The binder covers a patch of bovine LSm1 (U6 snRNA-associated Sm-like protein LSm1) built mostly from β-strands, where hydrophobic side chains and an accessible stretch of backbone lie among polar groups and arginines. All structures and effects described here are computed rather than measured, with each outcome resting on how a structure prediction rates the interface.

Target sequence: MNYMPGTASLIEDIDKKHLVLLRDGRTLIGFLRSIDQFANLVLHQTVERIHVGKKYGDIPRGIFVVRGENVVLLGEIDLEKESDTPLQQVSIEEILEEQRVEQQTKLEAEKLKVQALKDRGLSIPRADTLEEY

Starting nanobody: EVQLVESGGGLVQPGGSLRLSCAASGFTLDDYAMSWVRQAPGKGLEWVAVIVWKSGLTDYVDSVKGRFTISRDNAKKSLYLQMNSLRAEDTAVYYCARNSDDVVNLDPDYIDVRGQGTLVTVSS

The two are predicted to dock like this:
Amino acid sequence: MNYMPGTASLIEDIDKKHLVLLRDGRTLIGFLRSIDQFANLVLHQTVERIHVGKKYGDIPRGIFVVRGENVVLLGEIDLEKESDTPLQQVSIEEILEEQRVEQQTKLEAEKLKVQALKDRGLSIPRADTLEEY
Amino acid sequence: EVQLVESGGGLVQPGGSLRLSCAASGFTLDDYAMSWVRQAPGKGLEWVAVIVWKSGLTDYVDSVKGRFTISRDNAKKSLYLQMNSLRAEDTAVYYCARNSDDVVNLDPDYIDVRGQGTLVTVSS
Repeated sequence: MNYMPGTASLIEDIDKKHLVLLRDGRTLIGFLRSIDQFANLVLHQTVERIHVGKKYGDIPRGIFVVRGENVVLLGEIDLEKESDTPLQQVSIEEILEEQRVEQQTKLEAEKLKVQALKDRGLSIPRADTLEEY
Repeated sequence: EVQLVESGGGLVQPGGSLRLSCAASGFTLDDYAMSWVRQAPGKGLEWVAVIVWKSGLTDYVDSVKGRFTISRDNAKKSLYLQMNSLRAEDTAVYYCARNSDDVVNLDPDYIDVRGQGTLVTVSS
């Protein structure tokens, strides 16, 4: 659980645009409307941002409520610097296709890694995910 | 089995008050984001209010802020909507809804479970 001393300082950020990185890797961008002492968040006008390579796409989502335990990073977006990104915004359809291809490529690379370990008589943890840390 | 049953709807004059109740069974109420949504005649579902998890953080659609209060009693497994200063535009079927338990899109398309609804009519 994220305990955030100084929750009152986050009240200044109400109605400002924020980026929220979630524990499951999703990125939400929206306007912070409410926050409590446990860092539970209510965001409005929220998009889910998907990044693949140097591209990104935004999926409109509307109103999101996020349990504070799932927040890895909360940061205000500087609207002046938002255009300085080297990343290319693409359509929702394009970013979803890029994501599908990237995930398929990772799965194939993982199969090759698993086979190489088996060929050497090694075992790996049985994980159905594409990455482990 | 998870069930939600709404009650407390009825006919009320503009400016009046009603209190809606929702009896929940089959789950622990404060483990979830719980919402009221409504459907006016001939319109789609509209989110009205949410109360979330252990902390009880609330939020409301702007058209009802200051007039409606969402609350709950976890021991009685009940969710409530106190509606004051009612207007004709509040006429709708009101549904109690359970959302998912961690990261919750409040769009009505993402409701996990809802009841059959209770009708509120605001009319002279």

Residues are numbered sequentially along each chain, not by an antibody scheme. In the starting model, the binder's CDR3 runs along the target like an extra strand, its Asp102, Val104 and Leu106 making backbone hydrogen bonds with target Arg67, Val65 and Ile63. CDR2 covers the neighboring surface around target Asp36, Asn40 and Val42. Each mutant is made from the template, meaning the best design so far.

## Mutant 1: K54E

Lys54, in the binder's CDR2, has no lasting contact with the target. Reversing its charge is predicted to stabilize the complex. Glu54 forms a salt bridge with target Arg67, which gives up a hydrogen bond to the backbone of binder Asp31. An acid probably suits the neighborhood of this arginine better than a lysine does, and the mutant becomes the template.

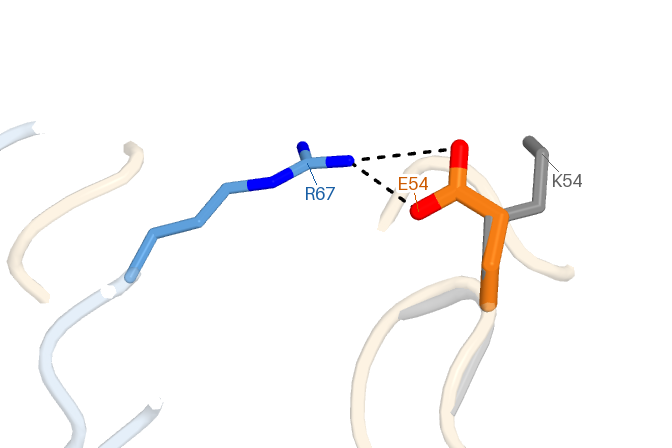
K54E beside target Arg67, with the old binder laid onto the new pose, the old side chain in gray, the new one in orange and the target in blue. Dashes in these pictures mark polar contacts in a single prediction; a bond that most other predictions lack is treated as absent in the text.

## Mutant 2: V52I+D101G+N105R

In the template, binder Val52 rests on target Val65, Asn105 lies against target Phe64, and Asp101 has no steady partner. Together the edits are computed to be favorable, and all are carried forward.

Ile52 keeps the Val65 contact and Gly101 engages nothing consistently. Arg105 stays on Phe64 and also lies along target Arg61, hydrogen bonding to its backbone despite their like charges. The gain could come from that added contact, from fuller packing at 52, or from glycine easing the CDR3 conformation; this mutant cannot separate them.

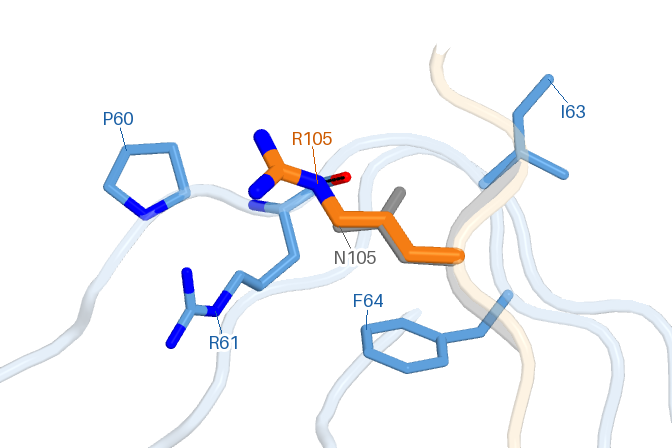
N105R with target Pro60, Arg61, Ile63 and Phe64.

## Mutant 3: L106V

Binder Leu106 pairs with the backbone of target Ile63 and nestles against Ile63 and Val65. Shortening it makes no appreciable difference to the prediction, so the template stays. Valine preserves these contacts, suggesting that a smaller aliphatic residue is enough. Elsewhere, binder Asp107 picks up target Gly62 and Ile63, while the Glu54 salt bridge disappears.

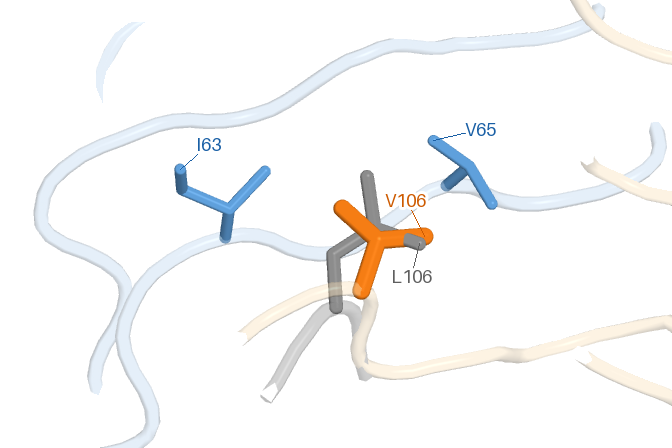
L106V against target Ile63 and Val65.

## Mutant 4: I52W+D59S+R105D

Binder Ile52 touches target Val65, and Arg105 meets target Arg61 and Phe64. Binder Asp59 forms a salt bridge with target Arg33, hydrogen bonds to His44 and contacts Val42. This mutant is expected to be a weaker binder and is set aside.

Ser59 keeps the hydrogen bond but loses the salt bridge, and Asp105 retains only Phe64. Trp52 spreads over target Val65, Val66 and Arg67, while binder Trp53 loses both valines. Competition between the tryptophans and the missing charge pair are plausible costs, though neither is tested alone.

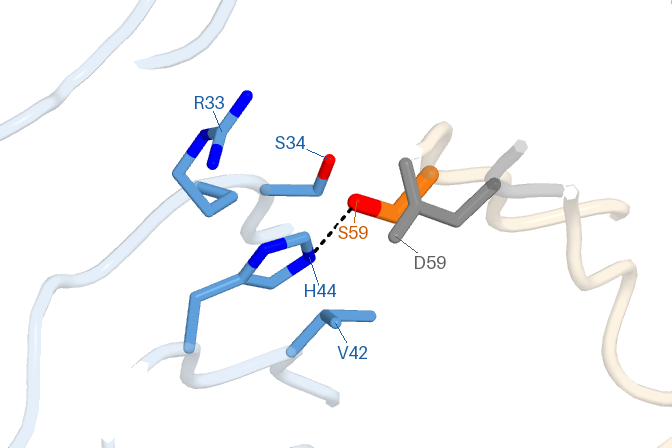
D59S among target Arg33, Ser34, Val42 and His44.

## Mutant 5: R105E

Binder Arg105 lies on target Phe64 and Arg61, bonding to the latter's backbone. The charge reversal is computed to be neutral and is not kept. Glu105 touches both residues, forms a salt bridge with Arg61 and hydrogen bonds to the backbone of target Gly62. Since opposite charges fare alike, the shared packing may matter more than the charge.

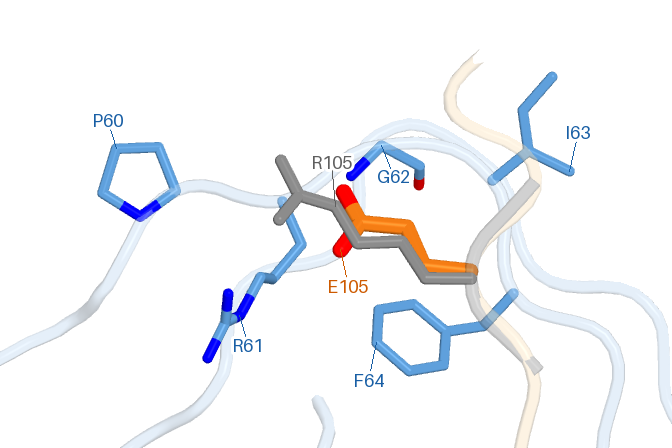
R105E alongside target Arg61, Gly62 and Phe64.

## Mutant 6: T58Y+V104W

Binder Thr58 only grazes target Ser34, whereas Val104 sits against target Val65 and pairs with its backbone. The edits are predicted to destabilize the complex severely and are dropped. The binder can no longer be placed reliably, so there are no new contacts to interpret. A tryptophan may be too large for the middle of the paired strand, but Tyr58 could contribute too.

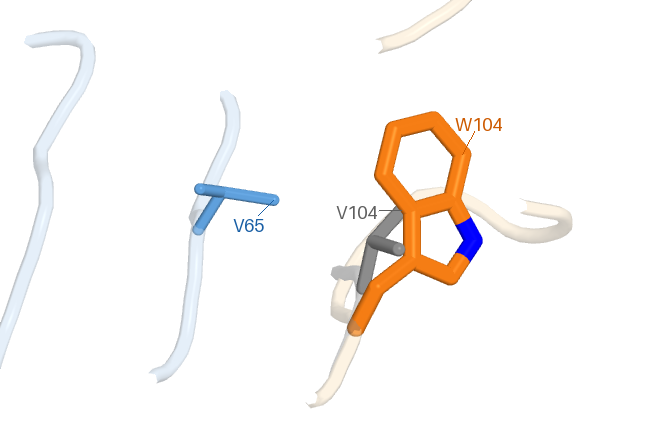
V104W with target Val65.

## Mutant 7: D31N+E54K

Both binder positions are near target Arg67: Asp31 brushes it and Glu54 forms the salt bridge. Predicted binding is essentially unchanged, and the template stands. Asn31 remains marginal, and Lys54 loses the bridge. This tempers the lesson of mutant 1. Perhaps the edits acquired since then make the bridge dispensable, or removing the charge at 31 compensates.

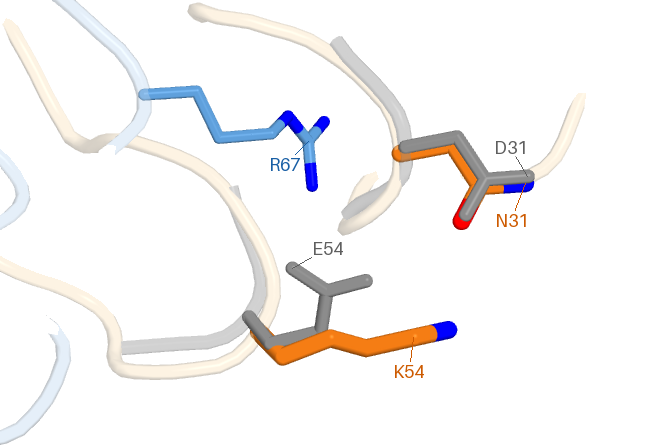
D31N+E54K near target Arg67.

## Mutant 8: S55Q+L57S+V104W

Binder Ser55 hydrogen bonds to target Asp36 and touches Phe38. Binder Leu57 covers target Ser34 through Asp36, plus Asn40 and Val42, and Val104 pairs with target Val65. This combination is expected to hurt badly and is discarded.

No dependable binding geometry emerges. Trp104 is shared with mutant 6, which adds to the suspicion against it, although shrinking Leu57 and lengthening Ser55 could also disturb CDR2.

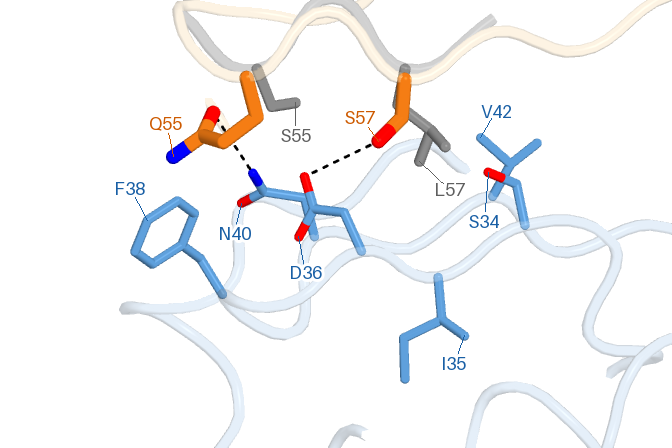
S55Q+L57S with target Ser34, Asp36, Phe38, Asn40 and Val42.

## Mutant 9: W53L+L57M+V103L

Binder Trp53 spans target Asn40, Val65, Val66 and Arg67, and Leu57 covers the patch around target Asp36. Binder Val103 sits among target Leu22, Phe64, Val66 and Asn70. The set is computed to be unfavorable, leaving the template as it is.

Leu53 makes no steady contact, Met57 loses target Val42, and Leu103 loses Asn70. Binder Tyr32 now reaches Asn40 and Val65, but Ile52 loses Val65 and the Glu54 salt bridge opens. The likeliest reading is that leucine cannot replace the broad indole ring, though the other edits may share the cost.

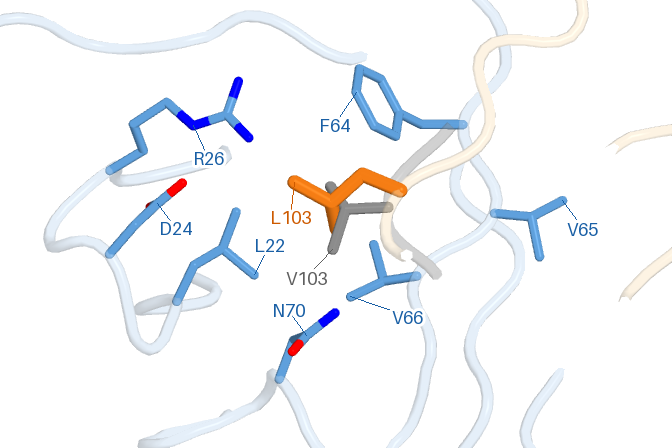
V103L among target Leu22, Phe64, Val66 and Asn70.

## Mutant 10: I52V+E54N+R105N

Binder Ile52 contacts target Val65, Glu54 pairs with target Arg67, and Arg105 lies along target Arg61 and Phe64. The edits are expected neither to help nor to hurt, and are not adopted. Val52 still reaches Val65, Asn54 only skims Arg67, and Asn105 keeps both Phe64 and the hydrogen bond to the Arg61 backbone. Again, the charges at 54 and 105 look optional in this template.

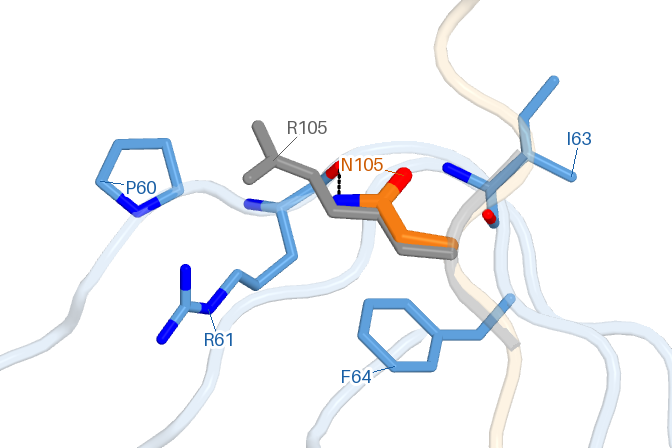
R105N beside target Pro60, Arg61, Ile63 and Phe64.

## Mutant 11: I52V

Here binder Ile52, which leans on target Val65, is trimmed by itself. The complex is predicted to be about as stable as before, and Ile52 stays. Valine makes the same contact, so the extra carbon seems to add little. Together with mutant 10, this points toward D101G as a source of the gain in mutant 2, but that edit is not isolated.

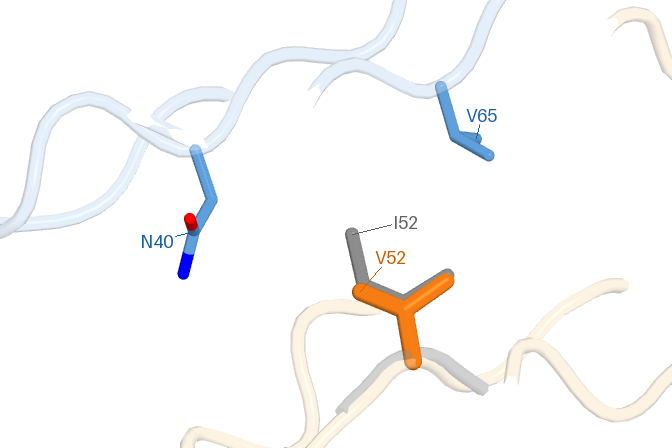
I52V next to target Asn40 and Val65.

## Mutant 12: L57Y+D102W+L106V

Binder Asp102 holds target Arg67 through both a backbone hydrogen bond and a salt bridge. Binder Leu57 covers the target's Asp36 patch, and Leu106 pairs with target Ile63. The result is expected to be a far weaker binder and is not retained.

Its placement is too uncertain to read. Because L106V is tolerated alone, the aromatic replacements are the likelier causes: Trp102 removes a charge partner for Arg67, and either ring could crowd the interface.

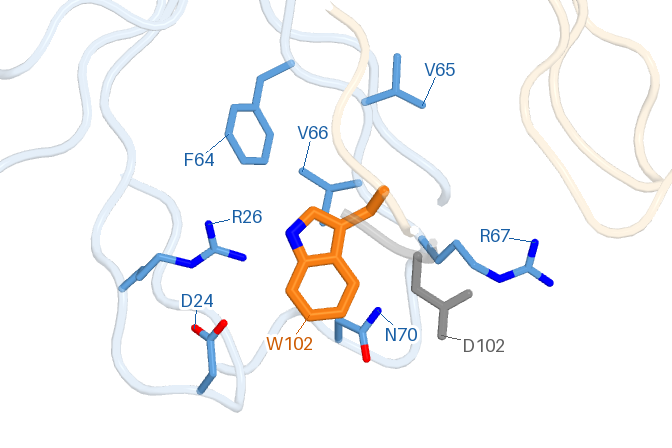
D102W with target Arg26, Val66, Arg67 and Asn70.

## Mutant 13: D30S+N99H+R105E

Binder Asp30 and Asn99 have no persistent target partners, while Arg105 contacts target Arg61 and Phe64. The computed effect is negligible, so the template is unchanged. Ser30 and His99 remain unengaged. Glu105 again forms a salt bridge with Arg61 without a net gain, perhaps because the pairing only repays the cost of shedding water.

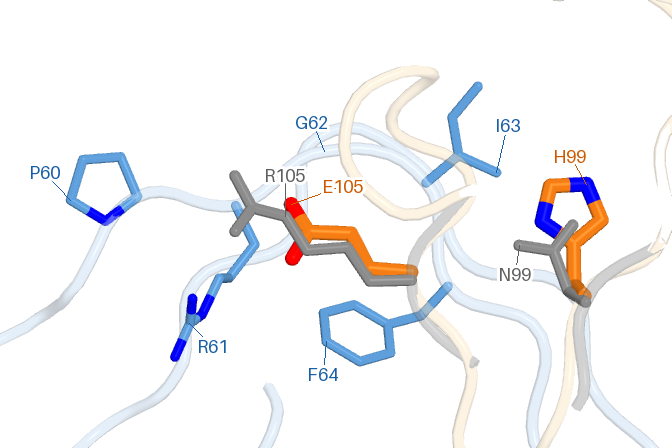
N99H+R105E, with target Pro60 through Phe64.

## Mutant 14: W53V+D102K+V103L

Binder Trp53 and Asp102 both engage target Arg67, and Val103 occupies the hydrophobic site by target Leu22, Phe64 and Val66. Changing them together is computed to be strongly unfavorable, and the edits are dropped.

The prediction settles on no trustworthy pose. Lys102 would put a positive charge beside Arg67 just as Val53 removes the aromatic surface next to it. Both are reasonable explanations, but they cannot be separated from each other or from V103L.

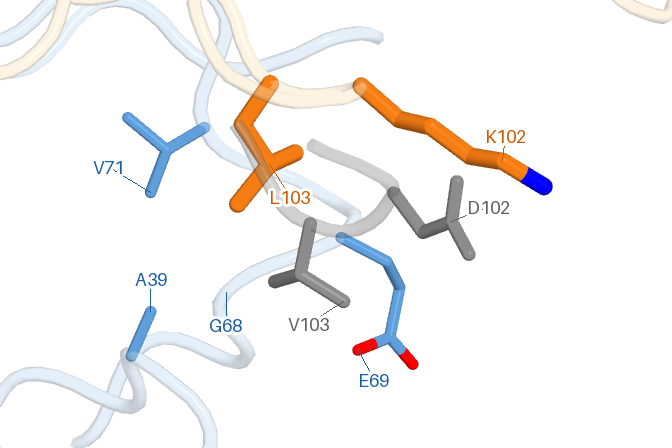
D102K+V103L, with the old binder laid onto the new pose and target Ala39, Gly68, Glu69 and Val71 drawn.

## Mutant 15: A33V+N99Y

Ala33 in the binder's CDR1 lies just within reach of target Val65, and Asn99 in CDR3 has no steady target contact. This pair is expected to help, and the mutant becomes the template.

Direct contacts do not explain the gain, since Val33 remains marginal and Tyr99 unengaged. Binder Ile52 gains target Asn40, while Leu57 loses target Val42 and Val104 keeps only its backbone bond to Val65. The larger side chains might brace the binding loops from within, but that is conjecture.

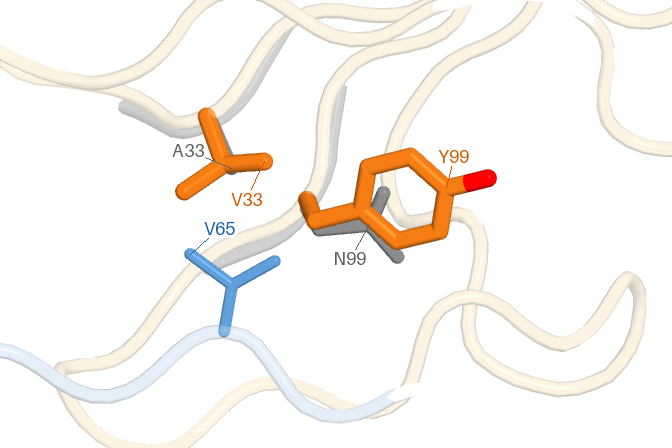
A33V+N99Y with target Val65.

## Mutant 16: Y110N

Binder Tyr110 hydrogen bonds to target Arg61 in the starting model but has no stable contact in the template. Replacing it leaves predicted stability about level, and the edit is not kept. Asn110 is likewise unengaged, which probably explains the tolerance, although binder Asp102 loses its salt bridge and Arg105 its hydrogen bond.

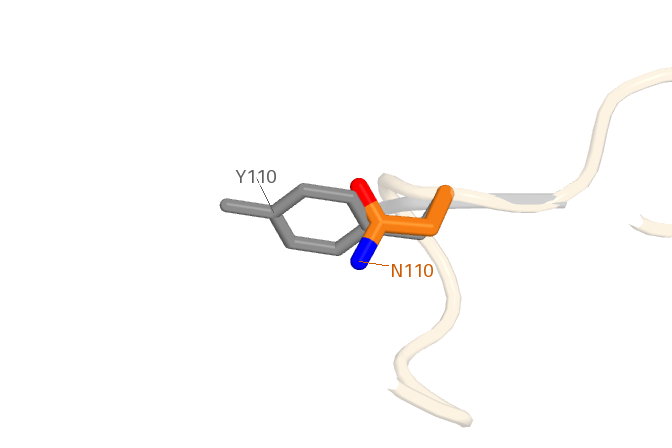
Y110N, with no target residue close enough to be drawn.

## The resulting design

The best design is mutant 15, which carries A33V+V52I+K54E+N99Y+D101G+N105R. It is expected to be a much stronger binder than the starting nanobody, although confidence in its modelled interface is only moderate.

Final sequence: EVQLVESGGGLVQPGGSLRLSCAASGFTLDDYVMSWVRQAPGKGLEWVAVIIWESGLTDYVDSVKGRFTISRDNAKKSLYLQMNSLRAEDTAVYYCARYSGDVVRLDPDYIDVRGQGTLVTVSS

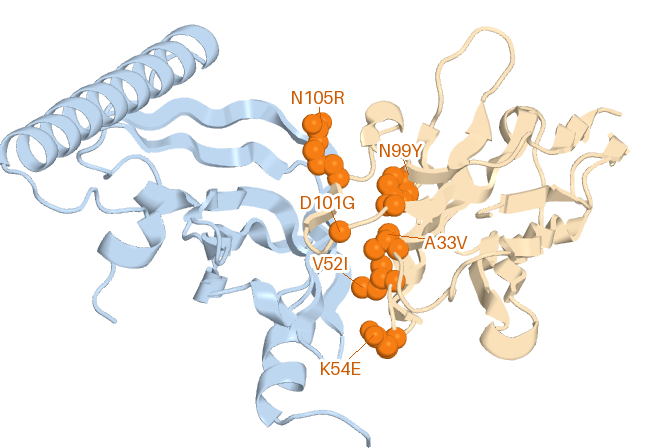
The whole final complex, with the target in pale blue, the binder in pale orange and the side chains that differ from the start as orange spheres.

## What this target wants

The predictions favor a CDR3 that pairs with the backbone of target Ile63, Val65 and Arg67. Along that binder strand they favor aspartate at 102 to meet Arg67, compact valines at 103 and 104, and leucine or valine at 106. In CDR2, the preferred designs have a broad tryptophan at 53, a small serine at 55 bonding to target Asp36, leucine at 57, and aspartate at 59 facing target Arg33 and His44.

Other binder positions allow more choice. Valine and isoleucine both suit 52, and arginine, glutamate and asparagine all serve at 105 against target Phe64. Glutamate at 54 is computed to help the starting design but appears dispensable later. Gly101 and the Val33 and Tyr99 pair arrive in favorable combinations with little direct contact, so loop support may count as well.

The predictions argue against tryptophan at binder positions 52, 102 or 104, lysine at 102, a smaller residue at 53, and serine or tyrosine at 57, with the caution that each appears only alongside other edits. Overall, they favor preserving the backbone pairing and the close hydrophobic fit around it over adding salt bridges at the rim.